Q: The target is a bacterial 4Fe-4S ferredoxin-type domain-containing protein: MARYGLLIDVSRCIGCSGCVVGCKNWHGIPGGEEGRIRLQDMTTGVYPQISRWVFPLMCMQCDYPPCVSVCRYQASYVGSDGIVAVDKDKCVGCELCTFACPYGARVMRNGGKVADSCDFCIERIREGVEPYCVSTCPTGAFVFGDIDDPQSEIFKRIKETKARALKKKFRTKPKVFYAGPDGLRDVLG

The starting binder is a nanobody, numbered sequentially along its chain: QVQLQESGGGLVQAGGSLTLSCAVSGLIHILNLMGWFRQAPGKEREFVAAIKLSTGATYYTDSVKGRFTISRDNAKNTVFLQMNSLKPEDTAVYYCAAAPTVRLTTEYKESDFKYWGQGTQVTVSS

Predicted starting complex, target first:
């Protein structure tokens, strides 16, 4: 069984929002609503030597997902493929998972009736195809695959770039990793 | 609406080198994967090499690793196959192939590609 993860190489990201718009379009998310992906905009350094960081953020697909832990209705779950998802038929719209996620990755849909978040494009994965954000990125900033397979592109790239998870201190064990220049480590925490 | 045209084939001595080119025209921006296949007389078409256009990652069949290099131009309109240390066993018709969808696989095959060129003959003499 593959253990899927996503690498985001911030040094390749141009901030174009193609992944944001593409993800919304693929998943049928209305233009006025917040998408599953958003661009984080962060500043580091000391004036006048300021660095600005822009990078995509989505559900981290955690091994220890707080969103699942707080769900009383088993609507938030981990599938047999290890993917964190929402069963919209079981969700009652209580919003507990949006407060439990330390990354702010969950949003409410349908007038507040159901939770939503990135599911690694589970329909595409089951058809053997990479997520839409990976395919649509013009600079190749995204790499997706089995993070435990030494022959996979993602395994090699994580090792090569020493990519790190966001906010390791939350102990959620994310499967989304970020690579970039040395200053990025301070931003990731 | 994608057209692929191979060039650069020919006759070469064993140990020699050739560079194949694949010119891509039409709706080239929909493509995410490009590759080369080959078909020797009496055999099935086999995978040779592929390149993911988004990341530049390359993939090779075992028999050509270390001898063949797939690459592309900056505009991504042309894909190349540099073939070094050629052997008589490399004699085949070489086909350029392209796909809009990238499969989650470490081993590419014919069904992973949608568009095909006409082929170019490579003959390696002993």
């Amino acid at each position: 069984m593959a253990r899927y993860g996503l690498l985001i190489d911030v040094s390749r990201c141009i901030g174009c929002s193609g992944c944001v718009v593409g993800c919304k379009n693929w998943h049928g998310i209305p233009g006025g609503e917040e998408g599953r992906i958003r661009l984080q905009d962060m500043t580091t350094g000391v004036y006048p030597q300021i660095s600005r960081w822009v990078f995509p953020l989505m559900c981290m697909q955690c091994d220890y997902p707080p969103c699942v832990s707080v769900c009383r209705y088993q609507a938030s779950y981990v599938g047999s493929d290890g993917i964190v998802a929402v069963d919209k038929d079981k969700c009652v719209g209580c919003e507990l998972c949006t407060f439990a996620c330390p990354y702010g990755a969950r949003v409410m849909r349908n007038g507040g009736k159901v939770a939503d978040s990135c599911d690694f494009c589970i329909e595409r994965i089951r058809e053997g195809v990479e997520p839409y954000c990976v395919s649509t990125c013009p600079t190749g900033a995204f790499v997706f695959g089995d993070i435990d397979d030494p022959q996979s592109e993602i395994f090699k790239r994580i090792k090569e770039t020493k990519a790190r998870a966001l906010k390791k201190k939350f102990r959620t064990k994310p499967k989304v990793f970020y690579a970039g220049p040395d200053g990025l480590r301070d931003v990731l925490g | 609406q994608v057209q692929l045209q191979e060039s650069g084939g020919g006759l070469v001595q064993a140990g020699g080198s050739l560079t194949l080119s694949c010119a891509v025209s039409g709706l080239i921006h929909i493509l995410n994967l490009m590759g080369w296949f080959r078909q020797a007389p009496g055999k099935e078409r086999e995978f040779v090499a592929a390149i993911k256009l988004s990341t530049g990652a390359t993939y090779y069949t075992d028999s050509v690793k270390g001898r063949f290099t797939i690459s592309r131009d900056n505009a991504k309109n042309t894909v190349f196959l540099q073939m070094n240390s050629l052997k008589p066993e490399d004699t085949a018709v070489y086909y350029c192939a392209a796909a809009p969808t990238v499969r989650l696989t470490t081993e590419y095959k014919e069904s992973d590609f949608k568009y095909w060129g006409q082929g170019t003959q490579v003959t390696v003499s002993s």

A: All structures and effects described here come from computational prediction rather than measurement.

Q: In the first round, what consequence do the binder mutations N32H and A57Y have for binding?

A: Predicted binding becomes stronger, and this design becomes the reference for comparison. In CDR1, N32 only grazes target S135, whereas H32 rests against it and hydrogen-bonds to its backbone. In CDR2, Y57 keeps alanine's contact with target E153 and adds a hydrogen bond to K156. Either mutation could account for the gain.

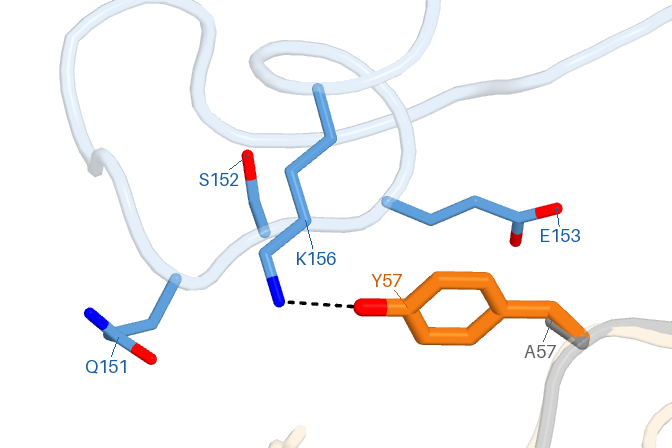
A57Y is shown with the old side chain gray, the new one orange, and target Q151, S152, E153 and K156 blue. Here and below, any dashes link polar atoms that lie close in one sampled model; some don't hold up in repeat predictions, and the text doesn't count them.

Q: In which direction does Y57V push binding?

A: Sharply downward, in the prediction. Valine offers no ring to lay against target E153 and K156, but the complex cannot be placed reliably, so its new contacts are unknown.

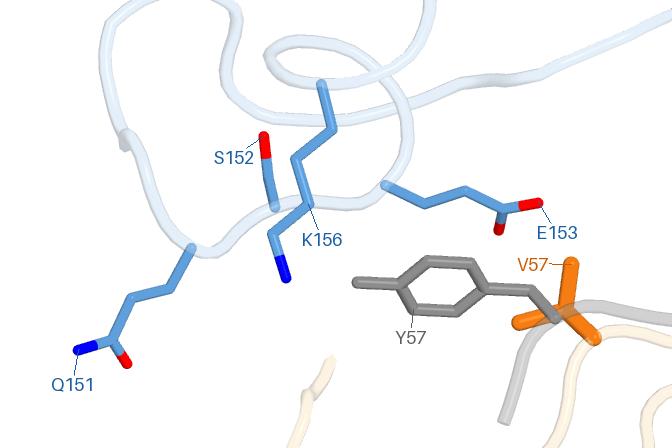
Y57V is shown near target E153 and K156.

Q: Is Y59F beneficial, detrimental or neutral?

A: Roughly neutral as modelled, so the reference keeps Y59. This CDR2 tyrosine only brushes target E153, and phenylalanine makes no lasting contact, suggesting the hydroxyl matters little.

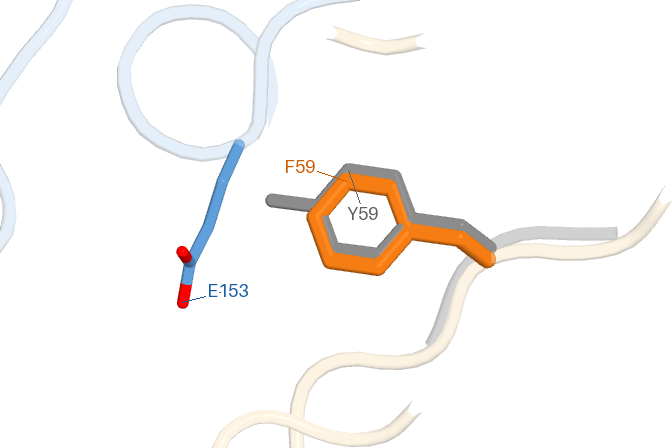
Y59F is shown with target E153.

Q: What does L104R do to binding?

A: Predicted binding becomes much weaker. L104 in CDR3 nestles among target Y4, I125, G128, V129, E130 and F144, with a backbone hydrogen bond to G128. The arginine variant has no trustworthy pose; a long, charged side chain probably suits this largely hydrophobic site poorly.

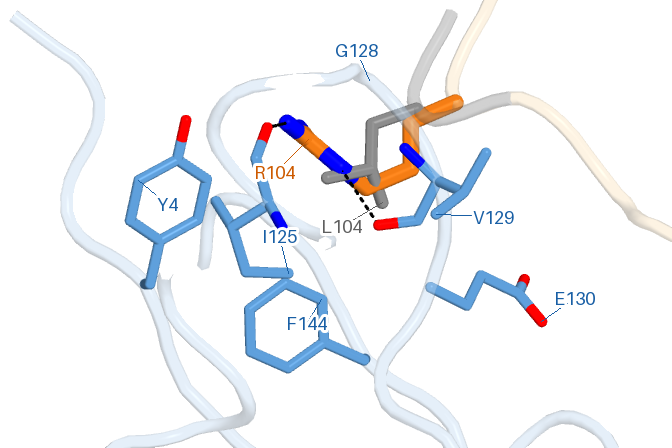
L104R is shown among target Y4, I125, G128, V129, E130 and F144.

Q: Which way does R103E move binding?

A: Far downward, by the prediction. R103 in CDR3 hydrogen-bonds to the backbone of target E127 and lies against G128, while glutamate only skims that stretch. It cannot donate the same bond and may be repelled by the acidic E127.

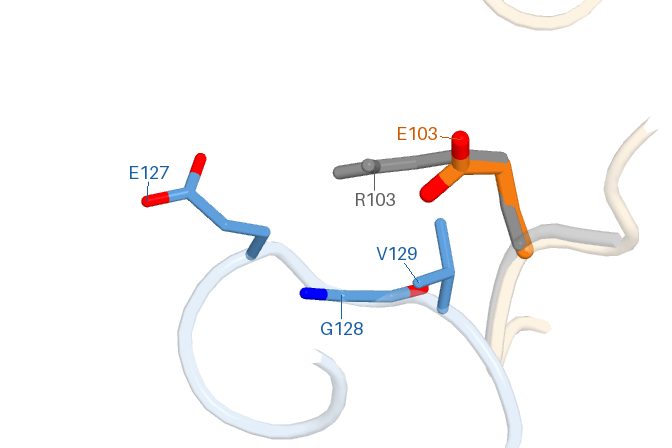
R103E is shown beside target E127, G128 and V129.

Q: Which label fits H32T?

A: Detrimental, as computed. Histidine's hydrogen bond and close fit with target S135 dwindle to a marginal contact, probably because threonine is too short.

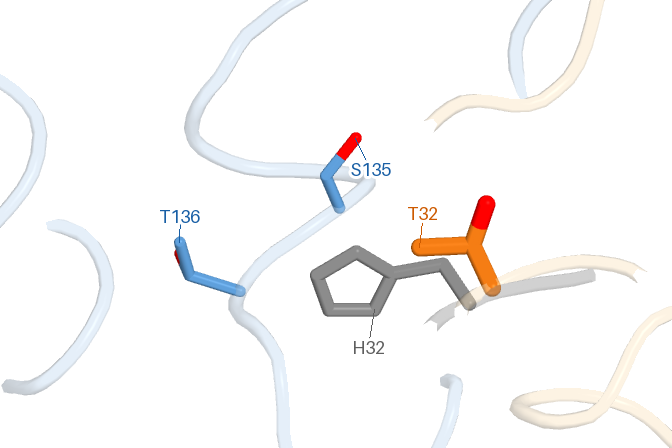
H32T is shown with target S135 and T136.

Q: What follows from combining Y57D and R103P?

A: Binding is expected to become much weaker. D57 loses hold of target E153 and K156, and P103 loses the bond to E127. The binder shifts: its S54 gains a bond to the target S135 backbone, but H32 loses its own, K52 loses its salt bridge to target E153, and T55 leaves target G140. The two mutations' shares cannot be separated.

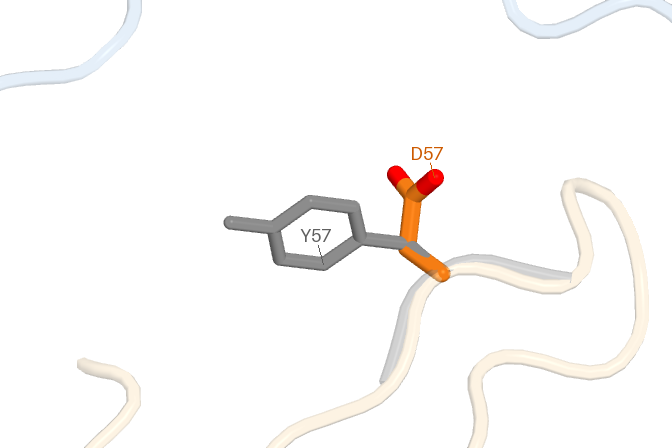
Y57D is shown with the old binder laid onto the new pose and no target residue near enough to draw.

Q: Where does Y57L take binding?

A: Steeply downward in the model. No dependable pose emerges to show what replaces tyrosine's contacts with target E153 and K156, but hydrophobicity alone seems insufficient.

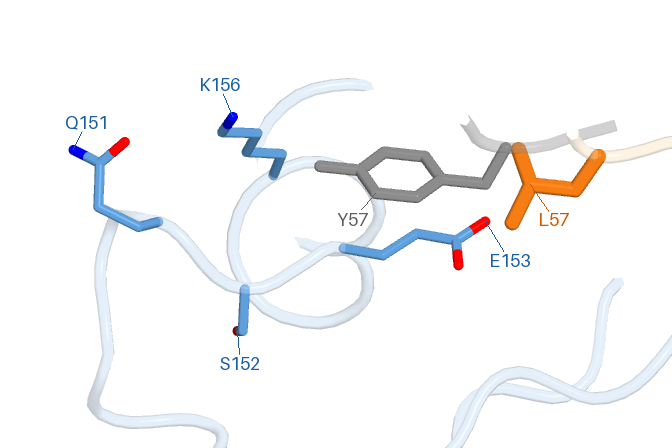
Y57L is shown near target Q151, S152, E153 and K156.

Q: How would you label S54N?

A: Beneficial in the prediction, and it joins the reference. S54 in CDR2 sits at the fringe of target R12, V134, C137, T139 and G140. N54 hydrogen-bonds to the backbone of V134 and C137 and settles against G140. Its longer amide apparently spans a gap that serine cannot.

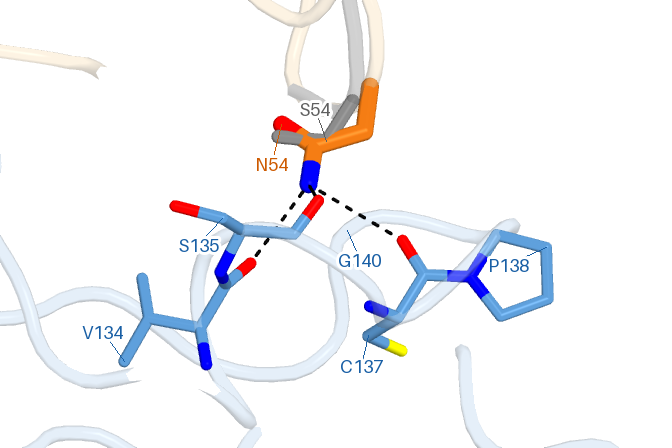
S54N is shown with target V134, S135, C137, P138 and G140.

Q: With N54 in place, what consequence does Y57L have?

A: Predicted binding again becomes much weaker. Leucine touches target E153 but loses K156. Binder K52 also loses its salt bridge to E153, and binder T55 its hydrogen bond and packing there, so the ring may help organize its neighbors.

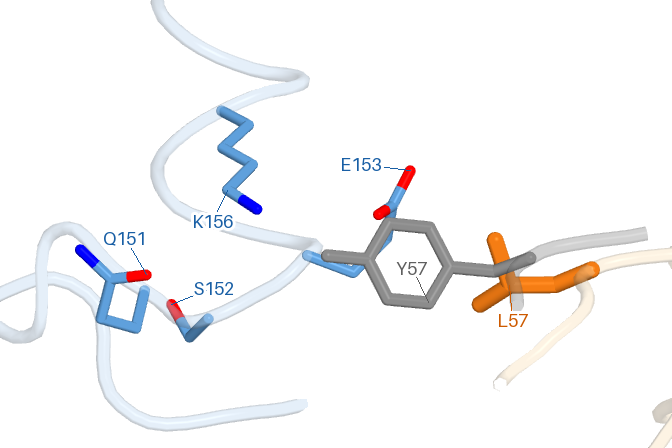
Y57L is shown beside target E153 and K156.

Q: In which direction does Y57F push binding?

A: Essentially nowhere, as predicted, and the reference keeps Y57. Phenylalanine gives up the hydrogen bond to target K156 but still lies against E153 and K156, while binder T106 picks up contact with target Q151. The ring appears to matter more than the hydroxyl.

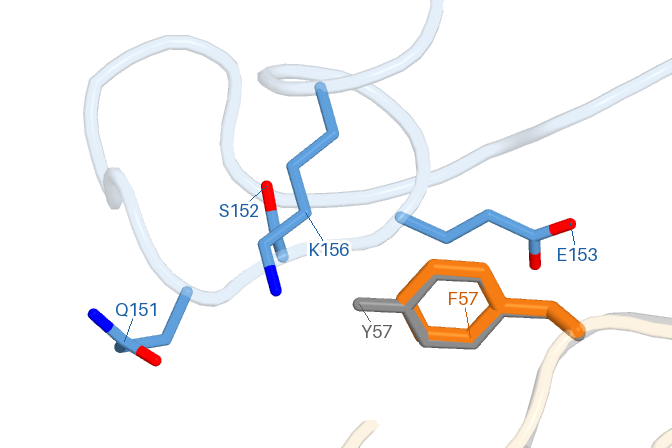
Y57F is shown with target Q151, S152, E153 and K156.

Q: Is Y57I with T101A beneficial, detrimental or neutral?

A: Strongly detrimental, as modelled. I57 retains target E153 but loses K156, and binder K52 and T55 lose their bonds to E153. In CDR3, A101 touches target V129 as threonine does. The resemblance to Y57L points toward position 57, though this round does not isolate it.

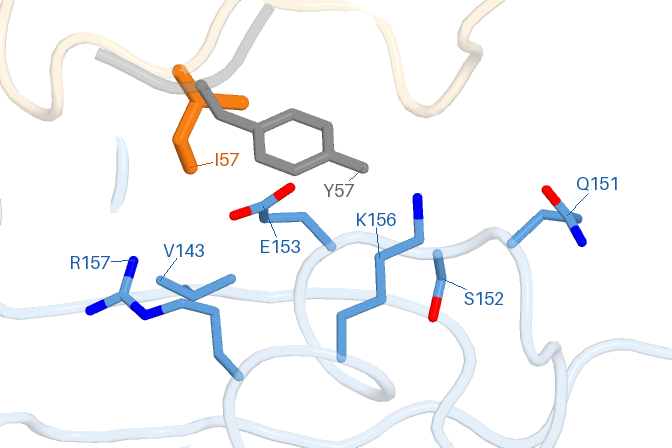
Y57I is shown near target V143, E153, K156 and R157.

Q: What do H32Y and Y108P together do to binding?

A: Computed binding becomes weaker. Y32 leans on target S135 and T136 but lacks histidine's hydrogen bond. Position 108 in CDR3 has no consistent target contact before or after, although proline could alter the loop's shape. Either mutation may be responsible.

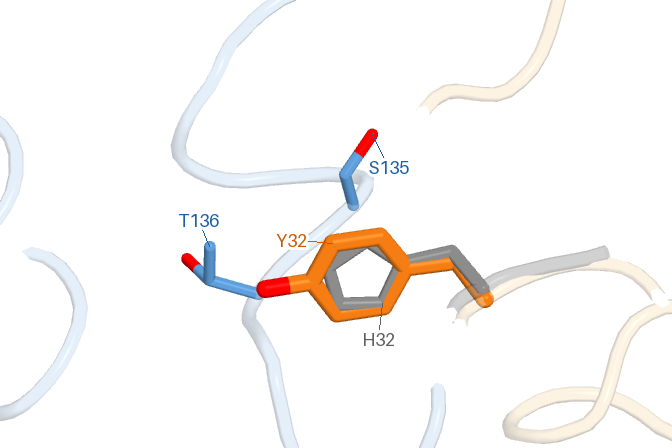
H32Y is shown beside target S135 and T136.

Q: Which way does T101I move binding?

A: Predicted binding stays about where it is, so the mutation is not kept. Both side chains meet target V129, and binder R103 now does too. Extra hydrophobic bulk here seems to add little.

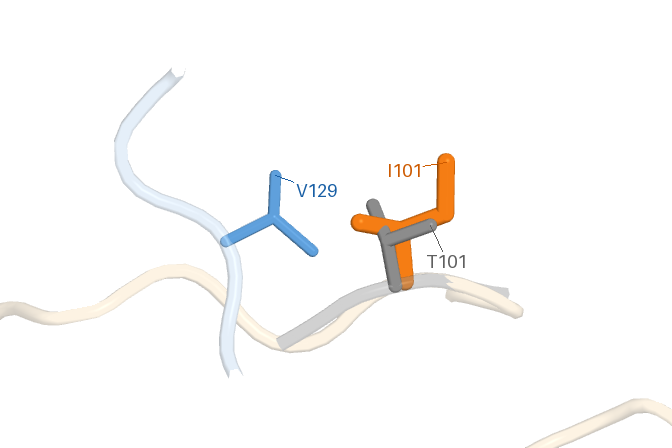
T101I is shown with target V129.

Q: Which label fits T101E?

A: Beneficial, as computed, and it enters the reference. Glutamate preserves the contact with target V129 and adds a salt bridge to R124, while binder K52 gains packing against target E153. Since isoleucine brings no clear gain, charge pairing is the likely reason.

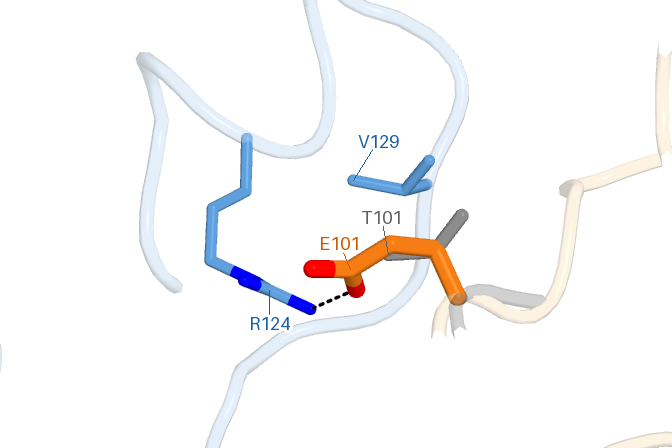
T101E is shown with target R124 and V129.

Q: What consequence do N54Y and V102T have?

A: Expected binding becomes much weaker. Y54 rests on target P138, giving up asparagine's backbone bonds, which in this reference reach V134, S135 and C137. T102 in CDR3 loses valine's packing and backbone bond with target E130. Binder R103 gains a bond to target G128, but framework K76 loses its bond to target P138, and binder L104 parts from target Y4. Both mutations plausibly contribute.

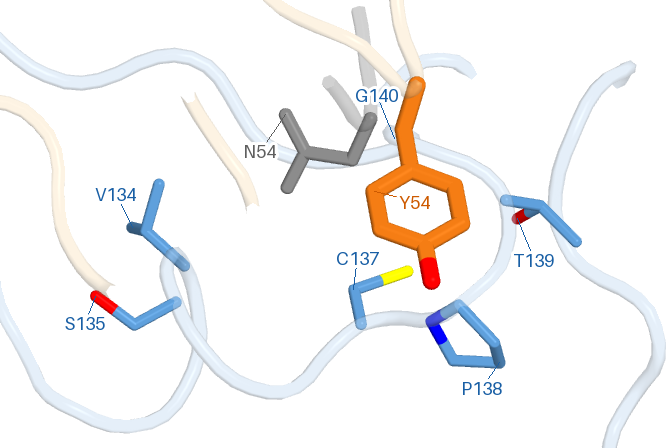
N54Y is shown with target V134, S135, C137, P138, T139 and G140.

Q: In which direction do H32Q and R103H push binding?

A: Far downward, in the prediction. Q32 keeps the hydrogen bond to target S135 but loses contact with T136. H103 trades arginine's hold on target E127 and G128 for contact with V129. That echoes the loss with R103E, though H32Q may also play a part.

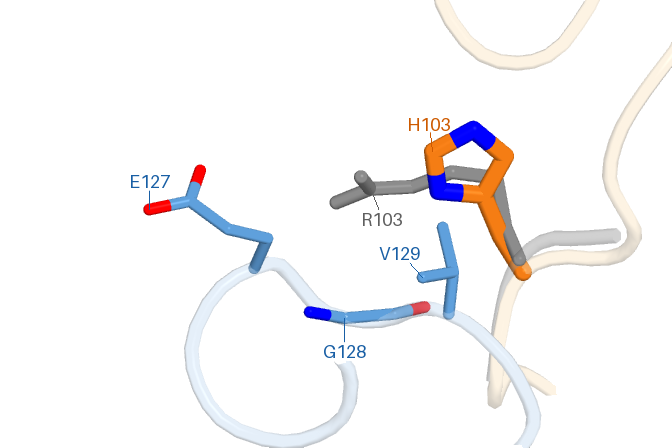
R103H is shown near target E127, G128 and V129.

Q: Which design comes out best overall?

A: The one carrying N32H, S54N, A57Y and T101E, which has a confidently modelled interface and is predicted to bind far better than the start: QVQLQESGGGLVQAGGSLTLSCAVSGLIHILHLMGWFRQAPGKEREFVAAIKLNTGYTYYTDSVKGRFTISRDNAKNTVFLQMNSLKPEDTAVYYCAAAPEVRLTTEYKESDFKYWGQGTQVTVSS

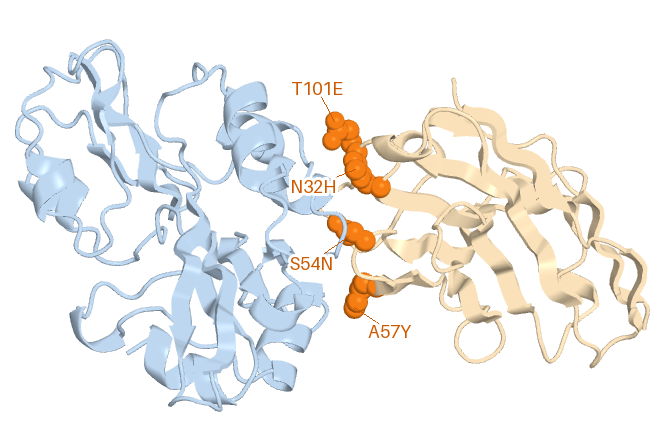
The whole final complex is shown with the target pale blue, the binder pale orange, and side chains that differ from the start as orange spheres.

Q: What does this target want from a binder?

A: In CDR3, the predictions favor hydrophobic L104 against target Y4, I125 and F144, R103 donating a hydrogen bond to the target E127 backbone, and acidic E101 pairing with target R124. Binder V102 adds a backbone bond to target E130.

Along target V134 to G140, they favor hydrogen-bonding side chains that reach the backbone, namely binder H32 and N54, with framework K76 alongside. Against target E153 and K156, they favor an aromatic ring at binder position 57, either tyrosine or phenylalanine. Nearby, binder K52 bridges target E130 and E153, and binder T55 bonds to E153.

They argue against aliphatic replacements for that ring, arginine at 104, an acid at 103 and a short threonine at 32. Other replacements for R103, and tyrosine at 54, also look unfavorable, though that evidence comes only from paired mutations.